Fitting an antibody to the AP complex sigma subunit

How does an antibody grip a surface that is part oil and part water? At this site on the AP complex sigma subunit, hydrophobic side chains lie beside amides, acids and arginines. Covering the oily groups pays, but every polar group stripped of water needs a new partner.

The target sequence: MFRYILILTKEGRTRFSKYYVDIEREDRVLTEAEIGRKCLQRRADQCTFMEYKDHKIVYRRYASLYFVAGVDVDENELAVSEFIQNIVETLNSYFKNVTEMHIMCNLDKVHMILDEMIMNGDIIEPRKKNVLAMMRVVDGKT

The starting antibody Fv: VH: QVQLVQSGAEVKKPGASVKVSCKAFGYTFTNFQIHWVRQAPGQGLEWVGWIGIADGDTNYAQKFQGRVTMTRDTSISTAYMELSRLRSDDTAVYYCARFGGLFALSDIWGQGTMVTVSS VL: DIQMTQSPSSVSASVGDRVTIACRASESVGFDFNWYQQRPGKAPQLLIYAIRHLHSGVPSRFSGSGSGTDFTLTINSLQPEDFATYYCQQDFSDPDTFGGGTKLEIK

Predicted complex (target, then binder):
Amino acid sequence: MFRYILILTKEGRTRFSKYYVDIEREDRVLTEAEIGRKCLQRRADQCTFMEYKDHKIVYRRYASLYFVAGVDVDENELAVSEFIQNIVETLNSYFKNVTEMHIMCNLDKVHMILDEMIMNGDIIEPRKKNVLAMMRVVDGKT
Amino acid sequence: QVQLVQSGAEVKKPGASVKVSCKAFGYTFTNFQIHWVRQAPGQGLEWVGWIGIADGDTNYAQKFQGRVTMTRDTSISTAYMELSRLRSDDTAVYYCARFGGLFALSDIWGQGTMVTVSS
Amino acid sequence: DIQMTQSPSSVSASVGDRVTIACRASESVGFDFNWYQQRPGKAPQLLIYAIRHLHSGVPSRFSGSGSGTDFTLTINSLQPEDFATYYCQQDFSDPDTFGGGTKLEIK
């Protein structure tokens, strides 16, 4: 199961967070800071998944942003990595070439898209076409 | 709608300069780079260089270093490429393309500007 | 500079055929590998980005594959509008470089 999805800058700042497990706000801040440092320390050629406390982190870099998934130890890291790609592709199709500014200025839309794809830490809609169809309804374009 | 519109065709003599414009519509101009790519008649694509619109930073292919200057005017959302000391082998269609986003894409291209260099 | 070697330089094919175009980079380009389609007299259009991902509006008969230095564009069930020139490109490092192109012609 997914525990959280984060979007971090290369400076370690959080642009977006969604938690699927109950974590105190203070602990979220510490977790995000520590994950940011760990991602920044890794070379571009290093493996993009790592153990973290009692779970795993899978991440991918897209320009100036890191998309990070915290997942249970029994999750398939390659499948999680492909799902991160699917998230970013869905955002990219929605914004017609997504930028960091699109994400920062449209957090409500980012939340709506992720809530269509993941519920309670489980993938419920993996198909980009269906997510985008829902977003057209939300935007009043049906 | 998102588009790039370039200035019209130019005919120049060897040794002259040409300045091609590329006007952006329908997106935040400063969030992206503009790349310049040329295509000689019947030939493939050749990268000339890029300009970062926000900061004005540039990077030119070595072949054009010292002959090309890329600039922009953010007040009118327009990028420029100036090529000096023109030679007959500079005859080509010159394209501008928007570059950027999280996938680093050249996703929007101008219609092209034919530059003909002949005596 | 990273050289992009594209093969074949031209292909003659019929509507409905399956066509495969190859591209080799002189060194690894990671995922910074793209395909463009250019119809005669038109600007290039982004077709596939990051090796295998279709750009918006590109039909599913197009697919990309490969890794590292060796990449392939495949067109299943060729349509009349697919007769164009196809270019591979790396944007891993400056200068951006393109393959020499593959002209797809009607048989």

Numbering runs sequentially along each chain, without an antibody scheme. All structures and binding outcomes here are computed rather than measured, and may be mistaken.

We take the starting antibody as our working design. Heavy-chain Phe32 rests on target Thr99. Heavy-chain Leu102, in CDR-H3, meets target Leu65, Phe67, Val98 and Thr99, and hydrogen-bonds to Val98 backbone to backbone. If we make heavy-chain F32L and L102F, which way does binding move?

Prediction: Sharply downward, most likely. The mutant has no reliable bound position. A ring may be too bulky for the leucine's niche, though losing Phe32 could also matter.

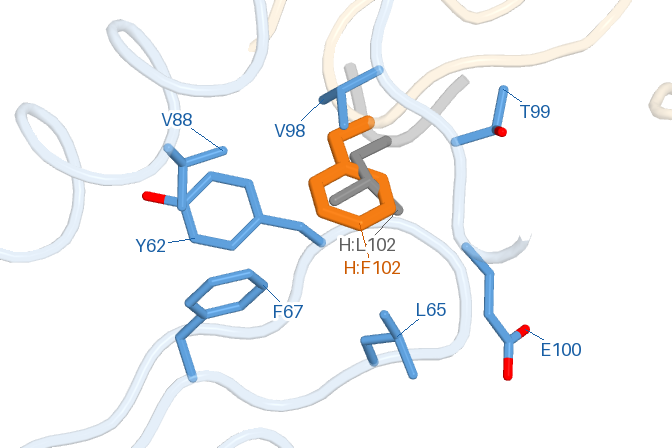
Heavy-chain L102F near target Leu65, Phe67 and Val98, with the old side chain gray, the new one orange and target residues blue. The close-ups each come from a single predicted structure, whose polar contacts are dashed; the description keeps to bonds found in a majority of the models.

Heavy-chain Phe103 lies against target Tyr62, Val88, Glu89 and Asn92, while light-chain framework Tyr49 grazes the last two. Is binding better after heavy-chain F103M and light-chain Y49Q, or not?

Prediction: Not better, and probably far worse. No convincing complex emerges. Exchanging two rigid rings for flexible chains may leave this patch poorly covered.

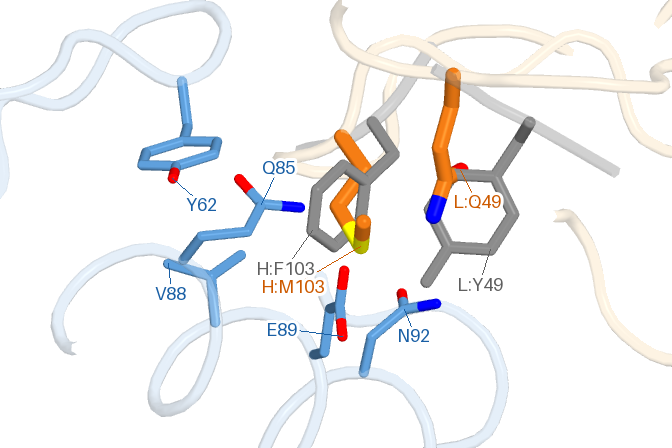
Heavy-chain F103M and light-chain Y49Q beside target Tyr62, Val88, Glu89 and Asn92.

Besides heavy-chain Phe32 on target Thr99, we have heavy-chain Gly101 skimming that same loop, heavy-chain Asp107 hydrogen-bonding to target Asn97, and light-chain Arg52 salt-bridging to target Glu82. Do heavy-chain F32Y, G101S and D107M with light-chain R52H make the association less stable?

Prediction: Yes, much less stable, with no dependable modelled arrangement. Removing two polar partners is a plausible cause, but we cannot separate four replacements.

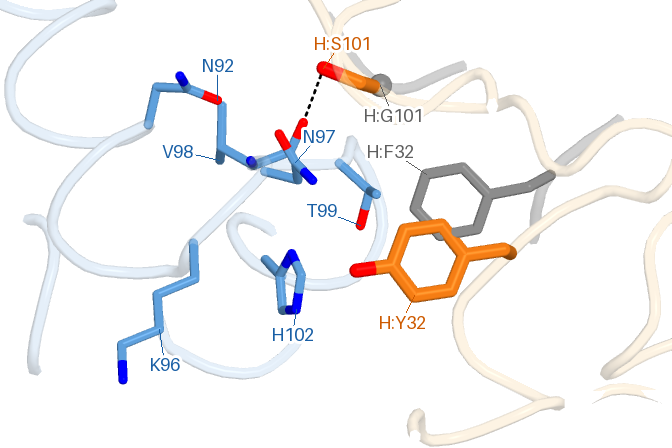
Heavy-chain G101S and F32Y near target Asn97, Val98 and Thr99.

Heavy-chain Gly101 brushes target Ala63 and Asn97 through Thr99, and light-chain His53 hydrogen-bonds to target Gln85 and Glu89. Do heavy-chain G101W and light-chain H53N reduce affinity?

Prediction: Yes, computed affinity falls steeply, and the antibody's placement becomes uncertain. Tryptophan may not fit where glycine does, and asparagine may fall short of histidine's partners.

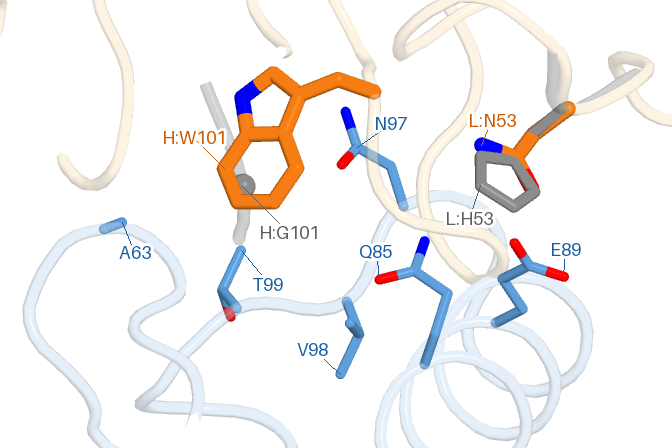
Heavy-chain G101W and light-chain H53N, overlaid on the earlier pose, with target Ala63, Gln85, Glu89 and Asn97.

Heavy-chain Asn31, in CDR-H1, only just reaches target Thr99 and Met101, while heavy-chain Phe103 covers the patch around target Val88. Suppose the working design acquires heavy-chain N31D and F103L. Where does binding go?

Prediction: Upward, most likely. Asp31 makes a backbone hydrogen bond with target Thr99 and settles against target His102, hydrogen-bonding there too. Leu103 keeps the phenylalanine's partners, so this patch apparently needs no aromatic ring. Either replacement could supply the gain, and we carry both forward.

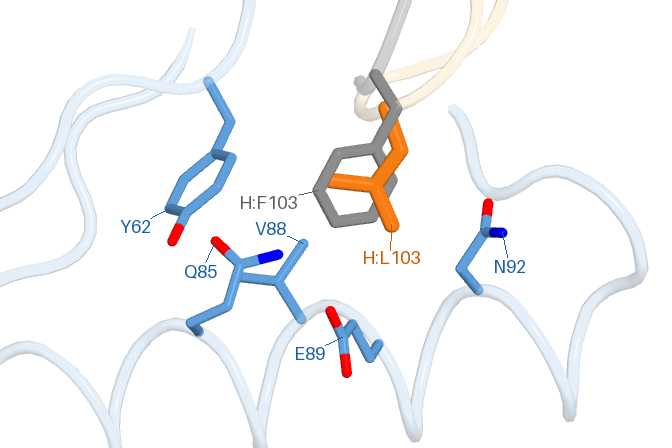
Heavy-chain F103L against target Tyr62, Val88, Glu89 and Asn92.

Heavy-chain Ala104 grazes target Asn97. Light-chain Asp94 forms a salt bridge with target Lys10, though close to the like charge of Glu11. Is binding better after heavy-chain A104I and light-chain D94P?

Prediction: No, it is expected to be worse. Ile104 still hardly reaches Asn97, and Pro94 has no lasting contact. Light-chain Phe31 now meets target Arg60, but the lost salt bridge or proline's stiffness may outweigh that. We keep neither replacement.

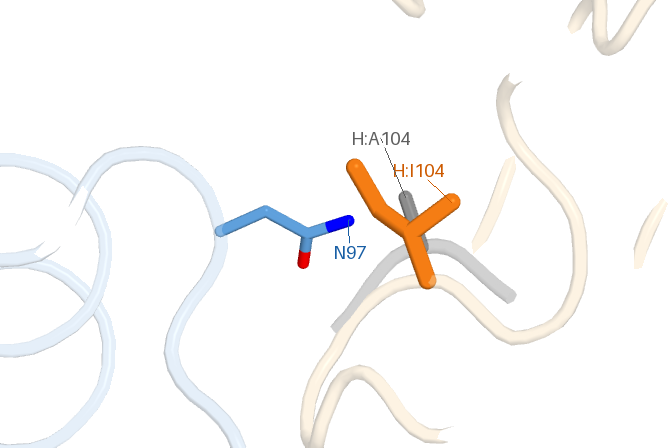
Heavy-chain A104I beside target Asn97.

With heavy-chain Ala104 still near target Asn97, heavy-chain Phe99 has no steady partner. Light-chain Gly30 brushes target Ala44, and light-chain Asp32 salt-bridges to target Arg61. Do heavy-chain F99G and A104T with light-chain G30D and D32N destabilize the association?

Prediction: No, the modelled association becomes more stable. Thr104 hydrogen-bonds to Asn97, which the alanine and isoleucine side chains cannot do. Gly99 stays out of contact, Asp30 grazes Ala44 and Arg61, and Asn32 gives up the salt bridge. Elsewhere, heavy-chain Phe32 gains target His102, while light-chain Ser28 and Phe31 gain target Ala44 and Arg60, respectively. Together these contacts may repay the loss. All four replacements join the working design.

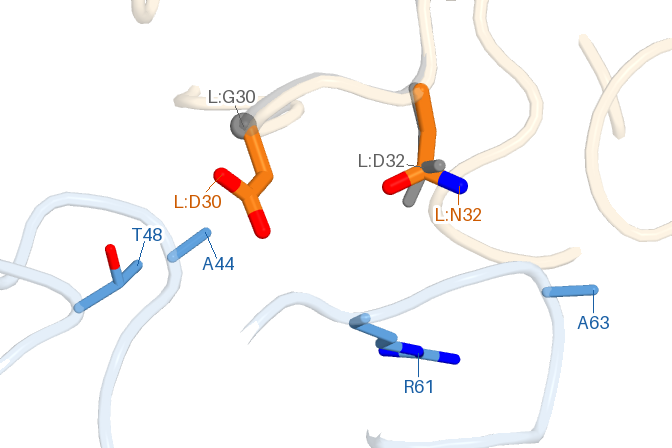
Light-chain D32N and G30D near target Ala44, Arg61 and Ala63, with the old binder overlaid on the new pose.

Heavy-chain Leu103 covers target Tyr62, Val88, Glu89 and Asn92, and light-chain Phe31 leans on target Arg60. Do heavy-chain L103D and light-chain F31R reduce affinity?

Prediction: Yes, affinity seems to drop greatly. Asp103 retains only Val88. Arg31 reaches target Tyr62 and hydrogen-bonds to Gln85, but sits near Arg60, and light-chain Ser28 loses target Ala44. Lost hydrophobic cover and repulsion between like charges are probable costs.

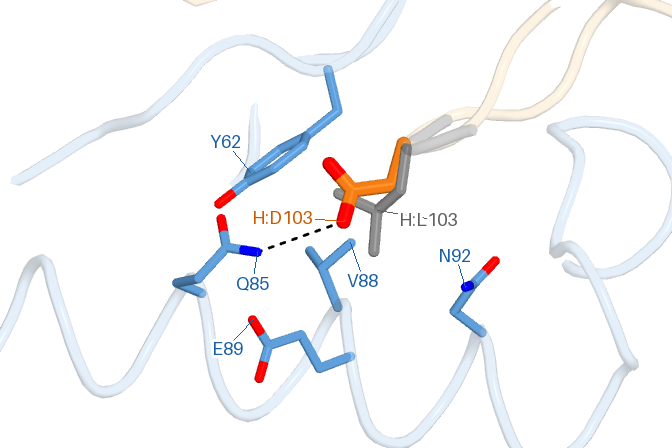
Heavy-chain L103D among target Tyr62, Val88 and Glu89.

Heavy-chain Phe32 now spans target Asn97, Thr99 and His102, with light-chain Phe31 still on target Arg60. If we introduce heavy-chain F32N and light-chain F31Y, which direction does binding take?

Prediction: Far downward, most likely. Tyr31 keeps Arg60, adds target Gln85 and hydrogen-bonds to target Glu82. However, Asn32 merely skims Asn97 and Thr99, and light-chain Ser28 loses contact with target Asp45. A small amide probably cannot replace the broad face of Phe32.

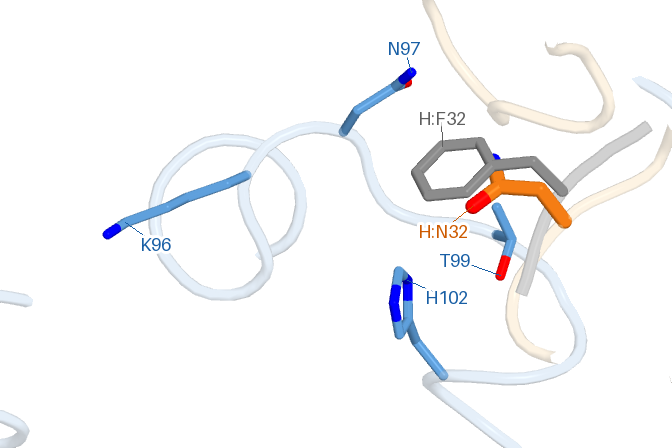
Heavy-chain F32N near target Asn97, Thr99 and His102.

Heavy-chain Arg98 brushes target Lys96 and Asn97, and heavy-chain Leu103 occupies the Val88 patch. Heavy-chain Asp107 and light-chain Tyr49 hydrogen-bond to target Asn97 and Glu89, respectively. Is binding better after heavy-chain R98N, L103N and D107F with light-chain Y49A, or not?

Prediction: Not better, and likely much worse. The mutant finds no trustworthy docking position, perhaps because hydrogen bonds and a hydrophobic anchor disappear together.

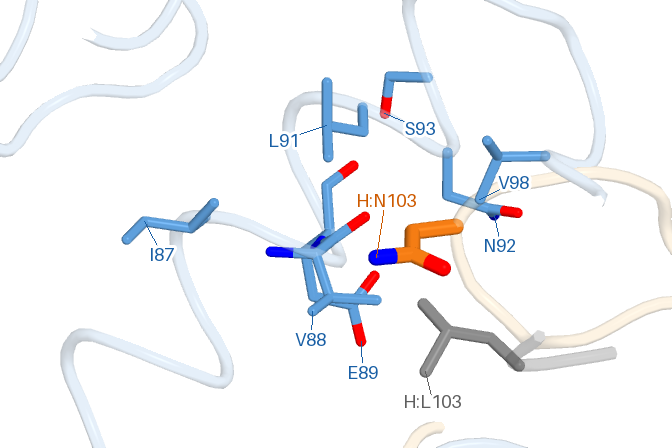
Heavy-chain L103N, overlaid on the earlier pose, with target Val88, Glu89 and Asn92.

Heavy-chain Arg98 touches target Lys96 and Asn97 only lightly, whereas light-chain Phe92 presses on target Ala44 and Arg61. Do heavy-chain R98S and light-chain F92L make the complex less stable?

Prediction: Yes, far less stable, and its computed geometry is unreliable. Leucine may cover less than the ring, or Arg98 may support the shape of CDR-H3.

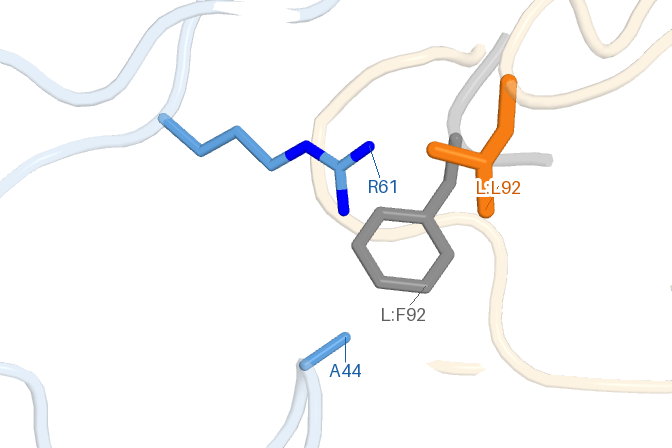
Light-chain F92L beside target Ala44 and Arg61.

Heavy-chain Phe32 lies across target Asn97, Thr99 and His102, while light-chain Arg52 no longer has a steady partner. Do heavy-chain F32R and light-chain R52K lower affinity?

Prediction: Yes, expected affinity decreases sharply. Arg32 keeps only Thr99, Lys52 finds no partner, and heavy-chain Asp31 loses its bonds to Thr99 and His102. That disruption seems to outweigh new contacts elsewhere, including a salt bridge from light-chain Asp30 to target Arg60.

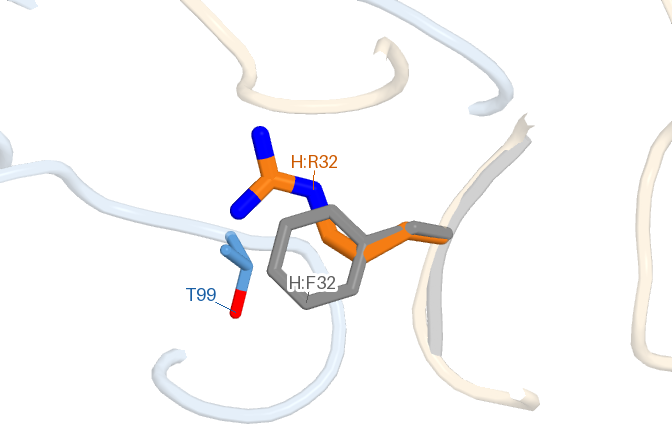
Heavy-chain F32R beside target Thr99, with the old binder overlaid on the new pose.

Light-chain Asp91 and Ser93, in CDR-L3, make no persistent target contact. Suppose we introduce light-chain D91S and S93D. Which way does binding move?

Prediction: Upward, most likely. Neither new side chain holds the target, so direct contacts do not explain the gain. Both replacements enter the working design.

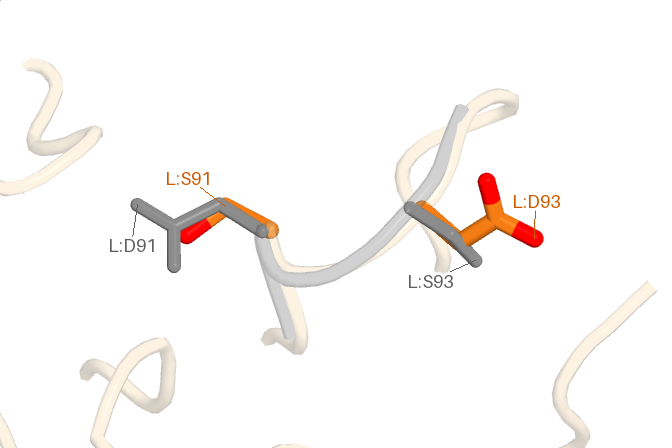
Light-chain D91S and S93D, with the old binder overlaid on the new pose and no target residue close enough to draw.

Heavy-chain Asp31 now only grazes target Thr99, Met101 and His102, while heavy-chain Leu103 still covers the Val88 patch. Is binding better after heavy-chain D31N and L103G?

Prediction: No, it is probably far worse, and no credible complex forms. The starting antibody docks with Asn31, so suspicion falls mainly on glycine, which removes the anchoring side chain and may loosen the loop.

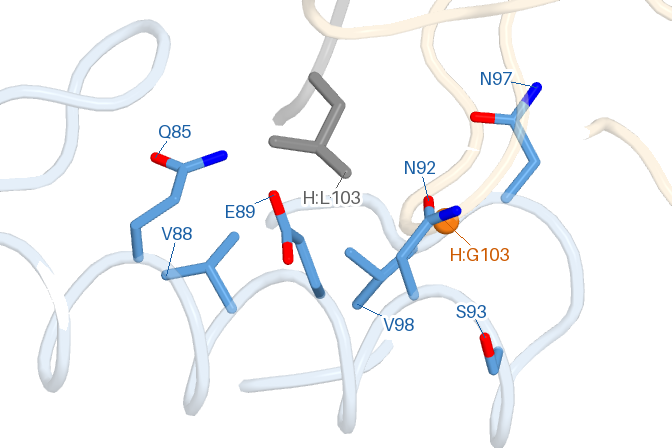
Heavy-chain L103G, overlaid on the earlier pose, with target Val88, Glu89 and Asn92.

The best design overall, predicted to bind far better than the start, carries heavy-chain N31D, F99G, F103L and A104T with light-chain G30D, D32N, D91S and S93D.

Its sequence: VH: QVQLVQSGAEVKKPGASVKVSCKAFGYTFTDFQIHWVRQAPGQGLEWVGWIGIADGDTNYAQKFQGRVTMTRDTSISTAYMELSRLRSDDTAVYYCARGGGLLTLSDIWGQGTMVTVSS VL: DIQMTQSPSSVSASVGDRVTIACRASESVDFNFNWYQQRPGKAPQLLIYAIRHLHSGVPSRFSGSGSGTDFTLTINSLQPEDFATYYCQQSFDDPDTFGGGTKLEIK

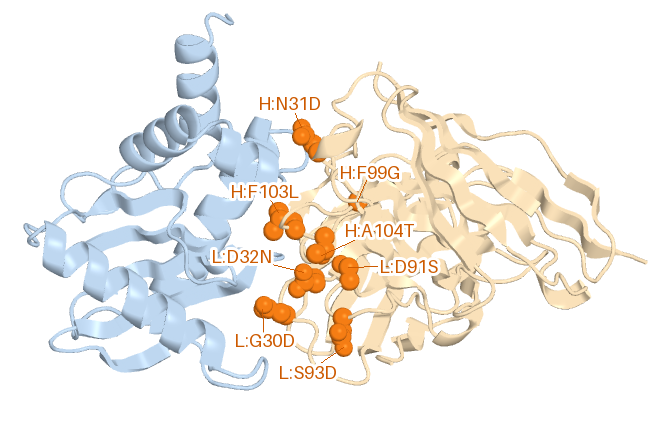
The final complex, with the target pale blue, the binder pale orange and side chains that differ from the start as orange spheres.

So what does this target want? The predictions favor a hydrophobic CDR-H3 tip. Heavy-chain Leu102 sits among target Tyr62, Leu65, Phe67 and Val88 and bonds to the backbone of Val98, while heavy-chain Leu103 covers the helix from target Val88 to Asn92. Alongside, they favor the ring of heavy-chain Phe32 across target Asn97, Thr99 and His102.

Around that core, they favor matched polar partners: heavy-chain Asp107 for target Asn97, light-chain His53 for target Glu89, and light-chain Asp30 for target Arg60. Light-chain Phe31 adds aromatic cover over target Tyr62 and Gln85.

They disfavor polar residues or glycine at heavy-chain 103, large rings at heavy-chain 101 and 102, loss of the ring at heavy-chain 32, and positive charge beside target Arg60. Because every mutant combines replacements, each of these preferences remains an inference.